# Binding a Hint domain from Pararhodobacter

This site poses a problem of mixed chemistry. Aromatic and aliphatic side chains lie among charged groups and glycine-containing loops, so a binder must cover greasy surface without stranding polar atoms. The target is a Hint domain-containing protein from Pararhodobacter sp., and the starting design is a 63-residue minibinder that meets it with helices 1 and 3.

Target sequence: MSRSDFGGVAEGLIAGTLVATELGWQPVQDLRAGDRVVTFDNGMRKLTAVGISTLWTAQTSAPRSVWPVHIPKKALGNREVMSLLPNQTVLIESDQAEALFGDPFLMVSAGVLEGFNGITRVPPAREMTIVTLEFSRDEIVYANGTTLVHCPATQQQHVQGAQNIVTLGSHTAYQRLTYAQGRLLVASMQA

Starting binder: MKKFKFSFKNFKYFSFAVFKELAEDEDNKELIEKLEKELEEFVKKNPEYKELLEAFIRLFKGI

A model of the two together, with the target as the first chain:
């Protein structure tokens, strides 16, 4: 992906993704600041901000590195087919994660999962709506079932002179695998 | 965040396992009824989780 394709870091949920909320499963694009979302680690937490942006691509010129990750039904505990941006962080549960890394829950970029359970890369739609869910701290939410996706803390900018300094909340409960470690995990999970 | 309460941490593993099973089976009415009963007993001992558990039941039924 070029530096300007998303206007920044490419975490966010593609519109149509269902997210677990206190009121049930809701499309991510319908969520608003103040809504209570069920989080994996911290119960119900209120969204502090919701960003909505449109990604425009020329499908034939988009480099494969930015192609969405296509996830068939049940491939990651999802009840419905879903797509994730390749840099979206997900939490993966497996016996192999515990055997290799000492924890059954590990963070990987979604792109690492290519080839697992039929997961593939597909060209982006010409227009994609991307929704970012932000909390007071990093949280993990349920997407379309048990697909666990990371959502960032709301960024606070500290303006010092002509620079903006972004302060990020951190969530360190889970090991984040490198791409190579993630590929090792995926290879292990494939019988 | 370093640690959750032991009971809350155990609950997230339990609830994740339940969601995983529900996502794989499409006819889950008996399982959901059993889980509602078990979760009601858990709420009696852990009332601070009442809203969360009610949300989980709605999610179980909507999956």
């Amino acid at each position: 992906m070029s530096r300007s394709d998303f206007g920044g870091v490419a975490e966010g949920l593609i519109a149509g993704t269902l997210v677990a909320t206190e009121l049930g499963w809701q499309p991510v694009q319908d969520l608003r600041a103040g809504d209570r979302v069920v989080t994996f680690d911290n119960g119900m937490r209120k969204l502090t901000a919701v960003g909505i942006s449109t990604l425009w691509t020329a499908q034939t010129s988009a480099p494969r590195s930015v192609w969405p990750v296509h996830i068939p039904k049940k491939a990651l505990g999802n009840r419905e087919v879903m797509s994730l941006l390749p840099n979206q962080t997900v939490l993966i549960e497996s016996d192999q994660a515990e055997a290799l890394f000492g924890d059954p829950f590990l963070m990987v970029s979604a792109g690492v999962l290519e080839g697992f359970n039929g997961i593939t890369r597909v060209p982006p739609a010409r227009e994609m709506t991307i929704v970012t869910l932000e909390f007071s701290r990093d949280e993990i939410v349920y997407a379309n079932g048990t697909t666990l996706v990371h959502c960032p803390a709301t960024q606070q900018q500290h303006v010092q002179g002509a620079q903006n300094i972004v302060t990020l909340g951190s969530h360190t409960a889970y090991q984040r695998l490198t791409y190579a470690q993630g590929r090792l995990l995926v290879a292990s999970m494939q019988a | 965040m370093k640690k959750f309460k032991f009971s809350f941490k155990n609950f997230k593993y339990f609830s994740f396992a339940v969601f995983k099973e529900l996502a794989e089976d499409e006819d889950n009415k008996e399982l959901i009824e059993k889980l509602e009963k078990e979760l009601e007993e858990f709420v009696k001992k852990n009332p601070e989780y009442k809203e969360l558990l009610e949300a989980f039941i709605r999610l179980f039924k909507g999956i």

All structures and binding effects here come from computation, not measurement. Each variant is made from, and compared with, the best design so far, called the incumbent.

## Helix 3 and the central face

What follows from Arg58→Tyr in binder helix 3?

Prediction: The variant ranks far worse and is discarded. Arg58 hydrogen-bonds to the backbone of target Glu22, a reach that a rigid ring may be unable to copy. The variant cannot be placed reliably, so its contacts are unknown.

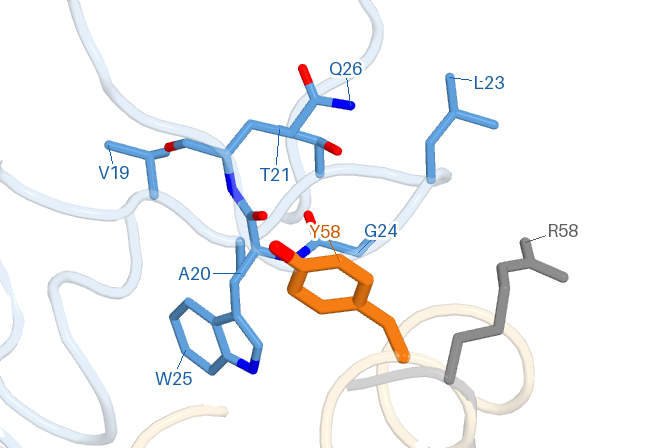
Arg58→Tyr, overlaid on the earlier pose near target Thr21, Leu23 and Trp25, with the old side chain gray, the new one orange and target residues blue. The close-ups each come from a single predicted structure, whose polar contacts are dashed; only those that persist from model to model count as bonds in the text.

How does the binder respond to Lys20→Ala in helix 1 together with Ala55→Ile in helix 3?

Prediction: It is predicted to bind worse, and the incumbent stays. Lys20 forms a salt bridge with target Glu93, while Ala55 rests against target Glu22. Lost charge or added bulk could be responsible, but the edits come together and the new pose is uncertain.

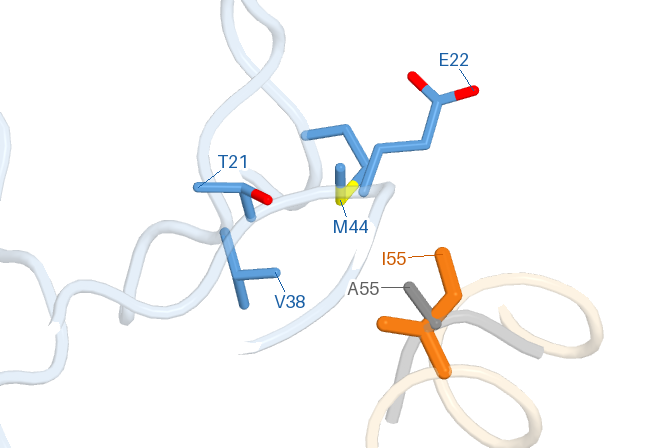
Ala55→Ile beside target Thr21, Glu22, Val38 and Met44.

What happens with Phe19→Ala in helix 1?

Prediction: Predicted binding is essentially unchanged, and the edit is not kept. Phe19 lies against target Trp25, Tyr142 and Thr146, whereas alanine only grazes Thr146. Binder Phe60 picks up the two aromatic partners, which may compensate.

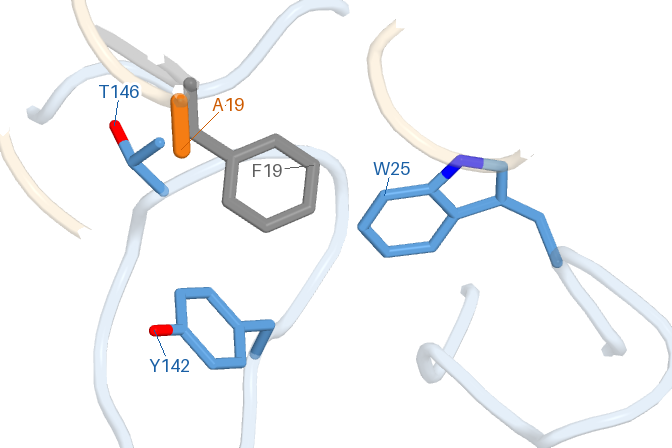
Phe19→Ala near target Trp25, Tyr142 and Thr146.

## The N-terminal loop

What is the effect of Phe4→Asn in the binder's first loop?

Prediction: This variant ranks better and becomes the incumbent. Neither residue touches the target consistently, so contacts do not explain the gain. A polar side chain may simply suit this loop.

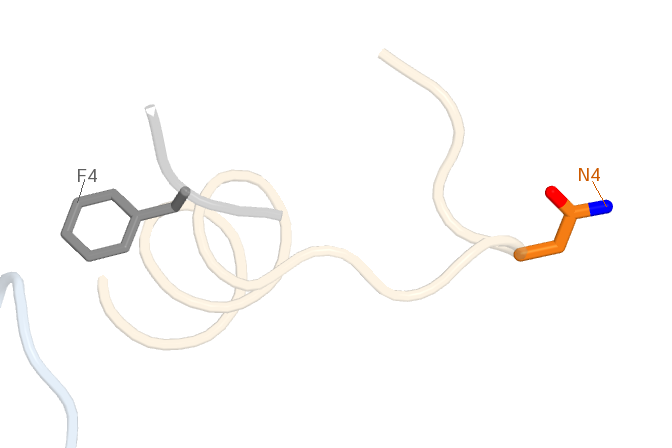
Phe4→Asn, with the old binder overlaid on the new pose and no target residue close enough to draw.

## Around target Trp25

How does Phe19→Met in helix 1 compare?

Prediction: It is predicted to improve binding greatly and is carried forward. Methionine keeps target Trp25, Tyr142 and Thr146 as partners, and binder Ile63 gains target Gly145. Since alanine roughly matches phenylalanine here, the ring seems to offer little net benefit, while a flexible chain may fill the space more comfortably.

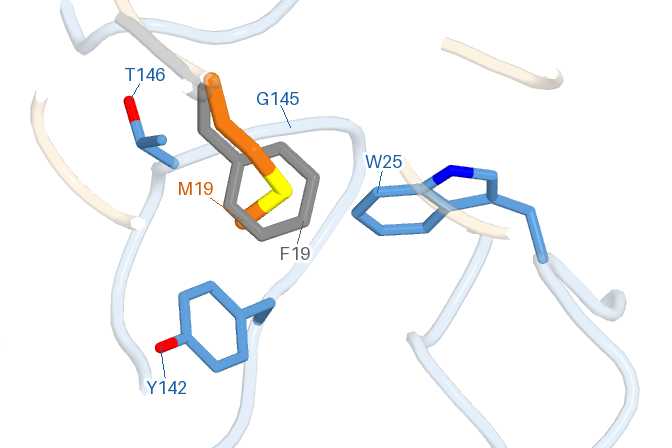
Phe19→Met among target Trp25, Tyr142, Gly145 and Thr146.

What about Ile63→Leu at the binder's C-terminus?

Prediction: The ranking hardly moves, so isoleucine stays. Both residues touch target Trp25 and make a backbone hydrogen bond with target Arg79. Leucine loses target Gly145 while binder Arg58 gains target Leu23, and the branching pattern seems to matter little.

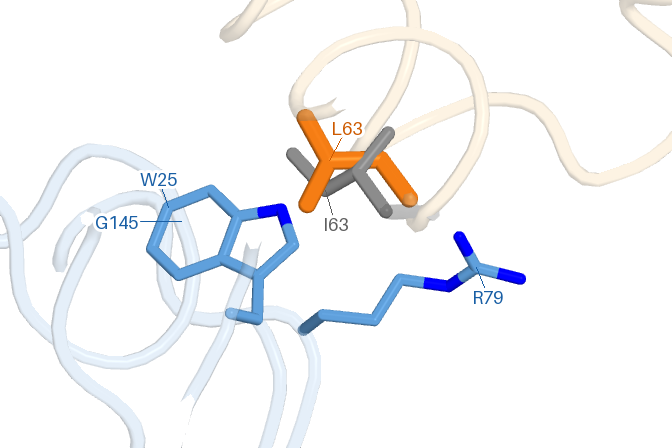
Ile63→Leu near target Trp25, Arg79 and Gly145.

## Around target Phe40 and Val38

What does Phe16→Gln do in helix 1?

Prediction: Predicted binding is sharply reduced, and the incumbent stands. Phe16 touches target Phe40, Glu93, Phe105, Thr146 and Leu148, but glutamine retains only Phe40 and Thr146. A polar amide is probably a poor substitute for a broad ring in this largely hydrophobic patch.

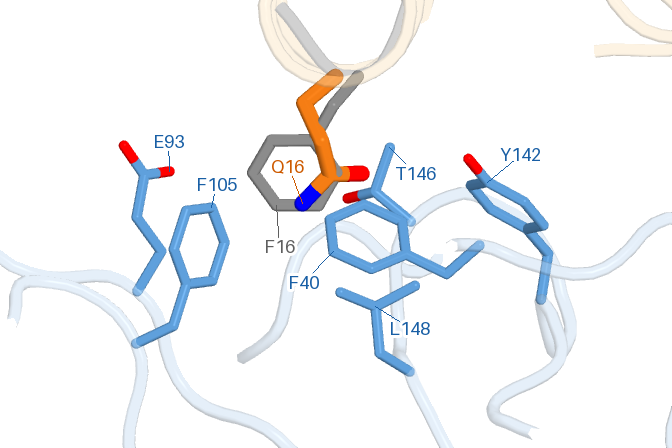
Phe16→Gln among target Phe40, Glu93, Phe105, Thr146 and Leu148.

How does Ala55→Leu in helix 3 fare?

Prediction: The variant is predicted to bind far worse and is dropped. Leucine keeps target Glu22 and adds target Val38 and Met44. However, binder Phe8 loses target Phe40, binder Leu52 loses target Gly43, and binder Arg58 loses its hydrogen bond to Glu22. The extra bulk may wedge the binder away, a reading also compatible with the earlier variant containing Ile55.

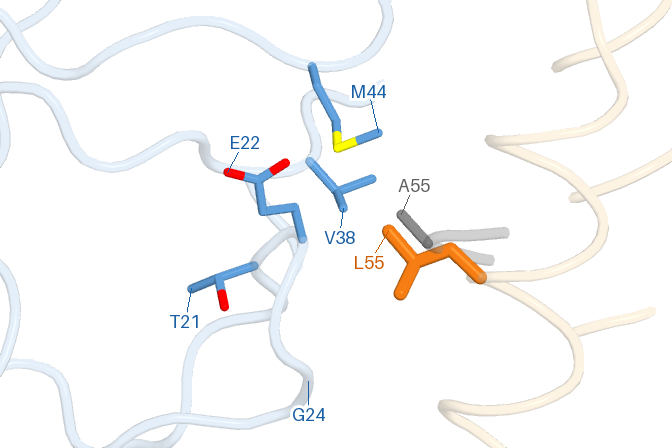
Ala55→Leu beside target Glu22, Val38 and Met44.

What comes of Phe8→Ser in helix 1?

Prediction: It ranks far worse, so phenylalanine remains. In the incumbent, the ring lies along target Phe40, Asp41, Asn42 and Gly43, whereas serine makes no lasting contact. Even a fairly polar loop appears to benefit from a flat cover.

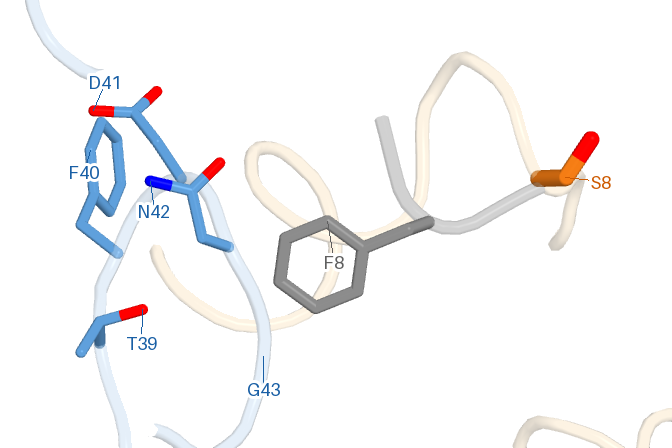
Phe8→Ser beside the target loop from Thr39 to Gly43.

## The rim at target Lys74

What is the result of Ala23→Asp in helix 1?

Prediction: The edit is predicted to impair binding and is set aside. Alanine only brushes target Lys74, Gly77 and Arg79, while aspartate forms a salt bridge with Lys74. Yet binder Glu24 loses its backbone hydrogen bond to that lysine, and binder Phe8 and Ile63 lose target Phe40 and Trp25, respectively. The new ion pair may not repay these losses and the cost of shedding water.

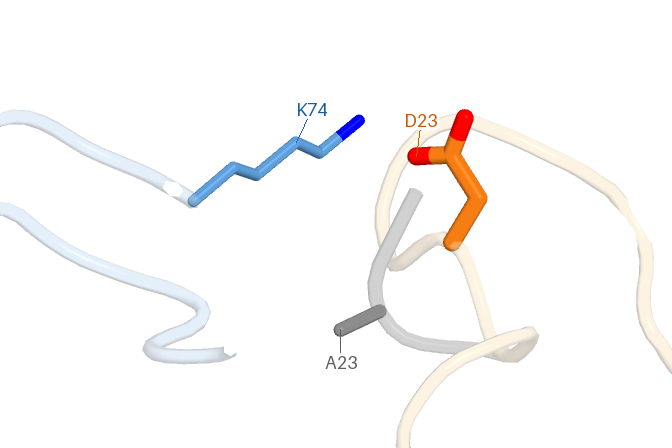
Ala23→Asp near target Lys74, with the old binder overlaid on the new pose.

How do Ala23→Val and Glu24→Lys act together in helix 1?

Prediction: Predicted binding is improved, and both edits enter the incumbent. Valine settles against target Gly77, which alanine scarcely reaches, and Lys24 preserves the backbone hydrogen bond to target Lys74. Binder Arg58 also gains target Leu23. A snugger nonpolar fit is plausible, but neither edit can be credited alone.

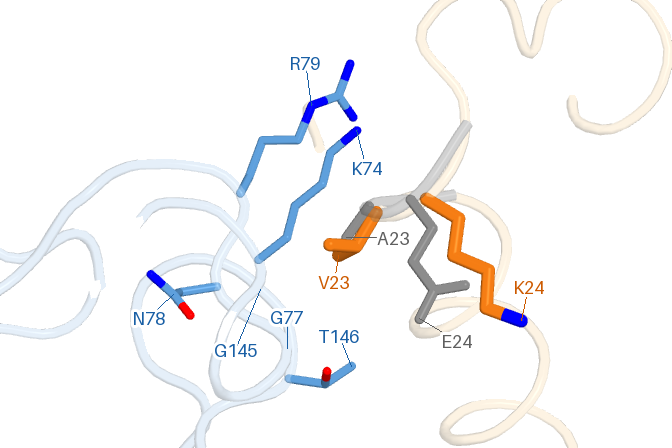
Ala23→Val and Glu24→Lys near target Lys74, Gly77 and Arg79.

## Target Phe105 and the helix 3 face

What does Tyr13→Phe change in helix 1?

Prediction: The variant ranks worse, and tyrosine is retained. Both rings lie against target Phe105, so the contacts leave the difference unexplained. The hydroxyl might suit a partly exposed position.

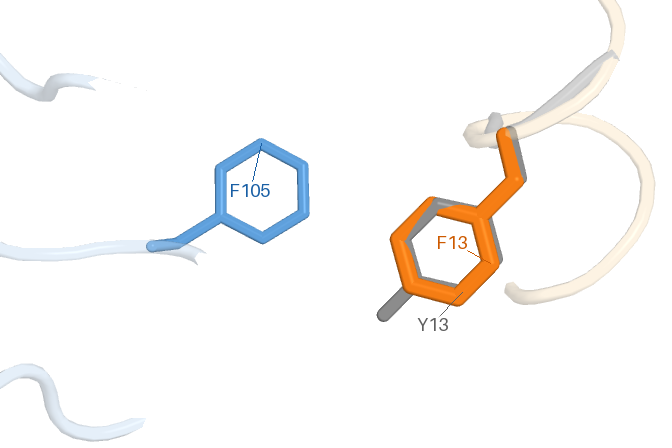
Tyr13→Phe beside target Phe105.

What happens when Arg58→Lys accompanies Leu59→Met in helix 3?

Prediction: The pair ranks about level with the incumbent and is not adopted. Like arginine, lysine touches target Leu23 and hydrogen-bonds to the target Glu22 backbone, suggesting that a long, flexible donor can serve where tyrosine does poorly. Methionine keeps target Ala20 and Trp25, including the backbone bond to Trp25, but trades target Gly24 and Val38 for Tyr142.

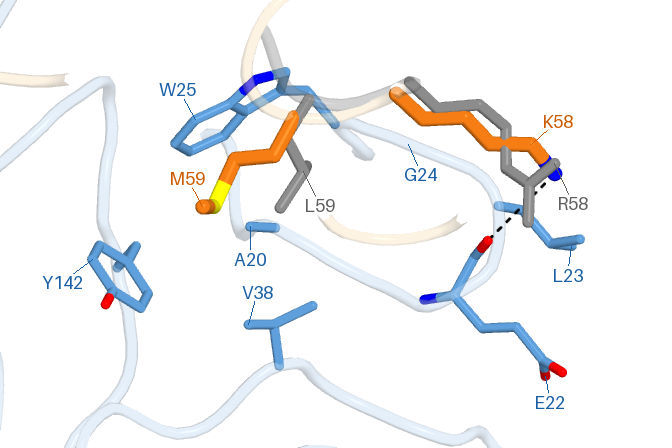
Arg58→Lys and Leu59→Met near target Glu22, Leu23, Trp25, Val38 and Tyr142.

## The interface edges

What is the effect of Asp25→Arg in the binder loop after helix 1?

Prediction: Predicted binding stays about the same, and Asp25 remains. Aspartate makes only glancing contact with target Arg79, and arginine finds no regular partner. The position is probably too peripheral for its charge to matter much.

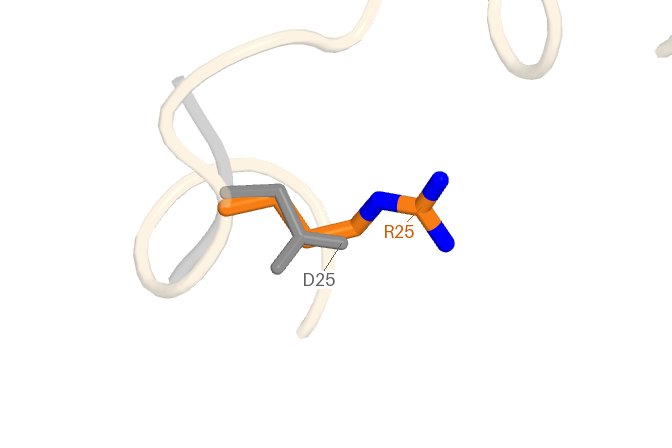
Asp25→Arg, with no target residue close enough to draw.

How does the binder fare with Glu51→Gln in helix 3 and Ile63→Thr at the C-terminus?

Prediction: It is predicted to bind worse, so neither edit is kept. Gln51 relieves a like-charge approach to target Glu22 but reduces a salt bridge with target Arg36 to a hydrogen bond. Thr63 keeps the backbone bond to target Arg79 but exchanges nonpolar contact with target Trp25 and Gly145 for a hydrogen bond to Trp25. Binder Glu26 also loses its salt bridge with target Lys74. Either edit could be responsible.

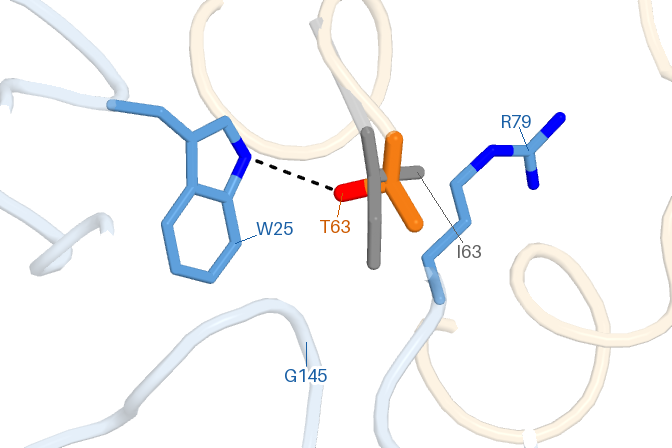
Ile63→Thr near target Trp25, Arg79 and Gly145.

What about Glu26→Asp in the loop after helix 1?

Prediction: The ranking is much the same, and the incumbent holds. Both acids form a salt bridge with target Lys74, whose flexibility may absorb the difference in length.

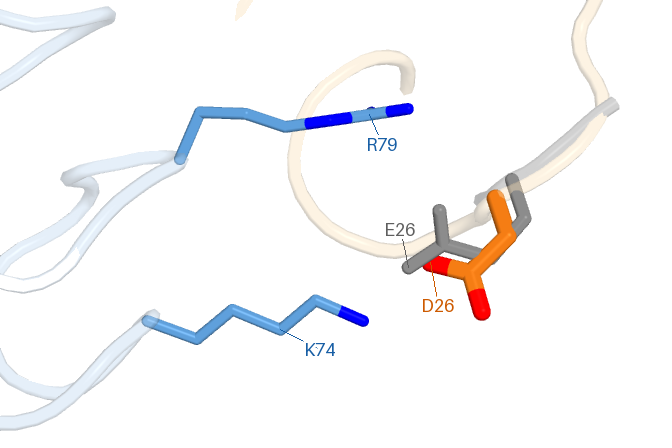
Glu26→Asp near target Lys74 and Arg79.

What follows from Ala17→Arg in helix 1?

Prediction: Predicted binding shows no real change, and alanine stays. Neither side chain engages the target steadily, so arginine probably extends into solvent.

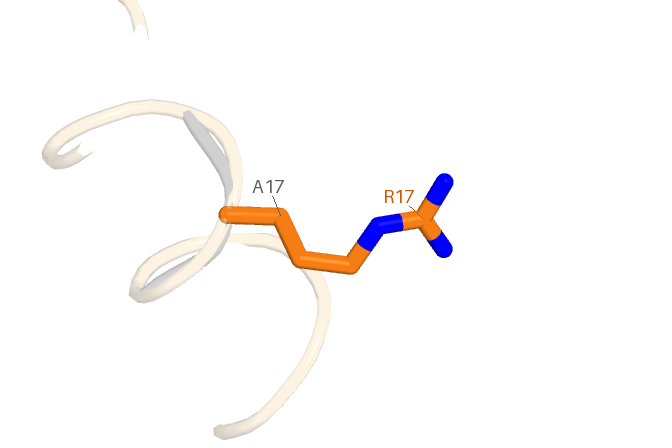
Ala17→Arg, with no target residue near enough to show.

## The whole interface

The best design carries Phe4→Asn, Phe19→Met, Ala23→Val and Glu24→Lys. It ranks far better than the start, and its interface is predicted with confidence.

Final binder: MKKNKFSFKNFKYFSFAVMKELVKDEDNKELIEKLEKELEEFVKKNPEYKELLEAFIRLFKGI

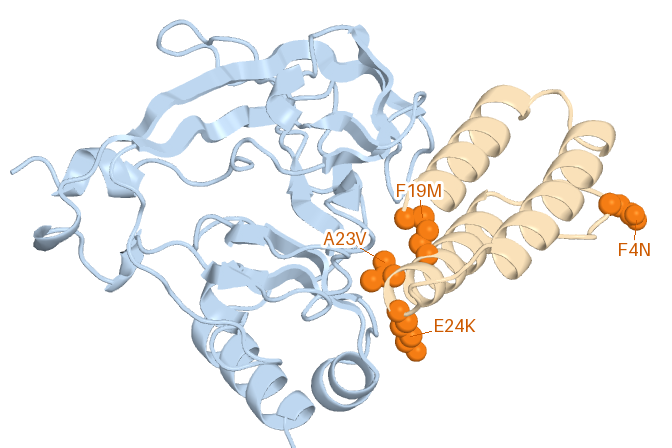
The final complex, with the target pale blue, the binder pale orange and side chains that differ from the start as orange spheres.

The predictions favor aromatic rings at binder positions 8 and 16, covering the target's Phe40 loop and the patch around its Phe105 and Leu148. They prefer tyrosine at 13, flexible methionine at 19 against target Trp25 and Tyr142, and small alanine at 55. Position 58 appears to need a long donor for the target Glu22 backbone, while nonpolar residues at 59 and 63 accompany it near target Trp25.

Around the rim, the favored design has Val23 with Lys24 and keeps salt bridges from binder Lys12, Lys20, Glu26 and Glu51 to target Asp41, Glu93, Lys74 and Arg36, respectively, though none is removed in isolation. Away from the target, asparagine is preferred to phenylalanine at binder position 4. The predictions argue against serine at 8, glutamine at 16, aspartate at 23, bulk at 55 and tyrosine at 58, and against adding a contact at the expense of those already in place.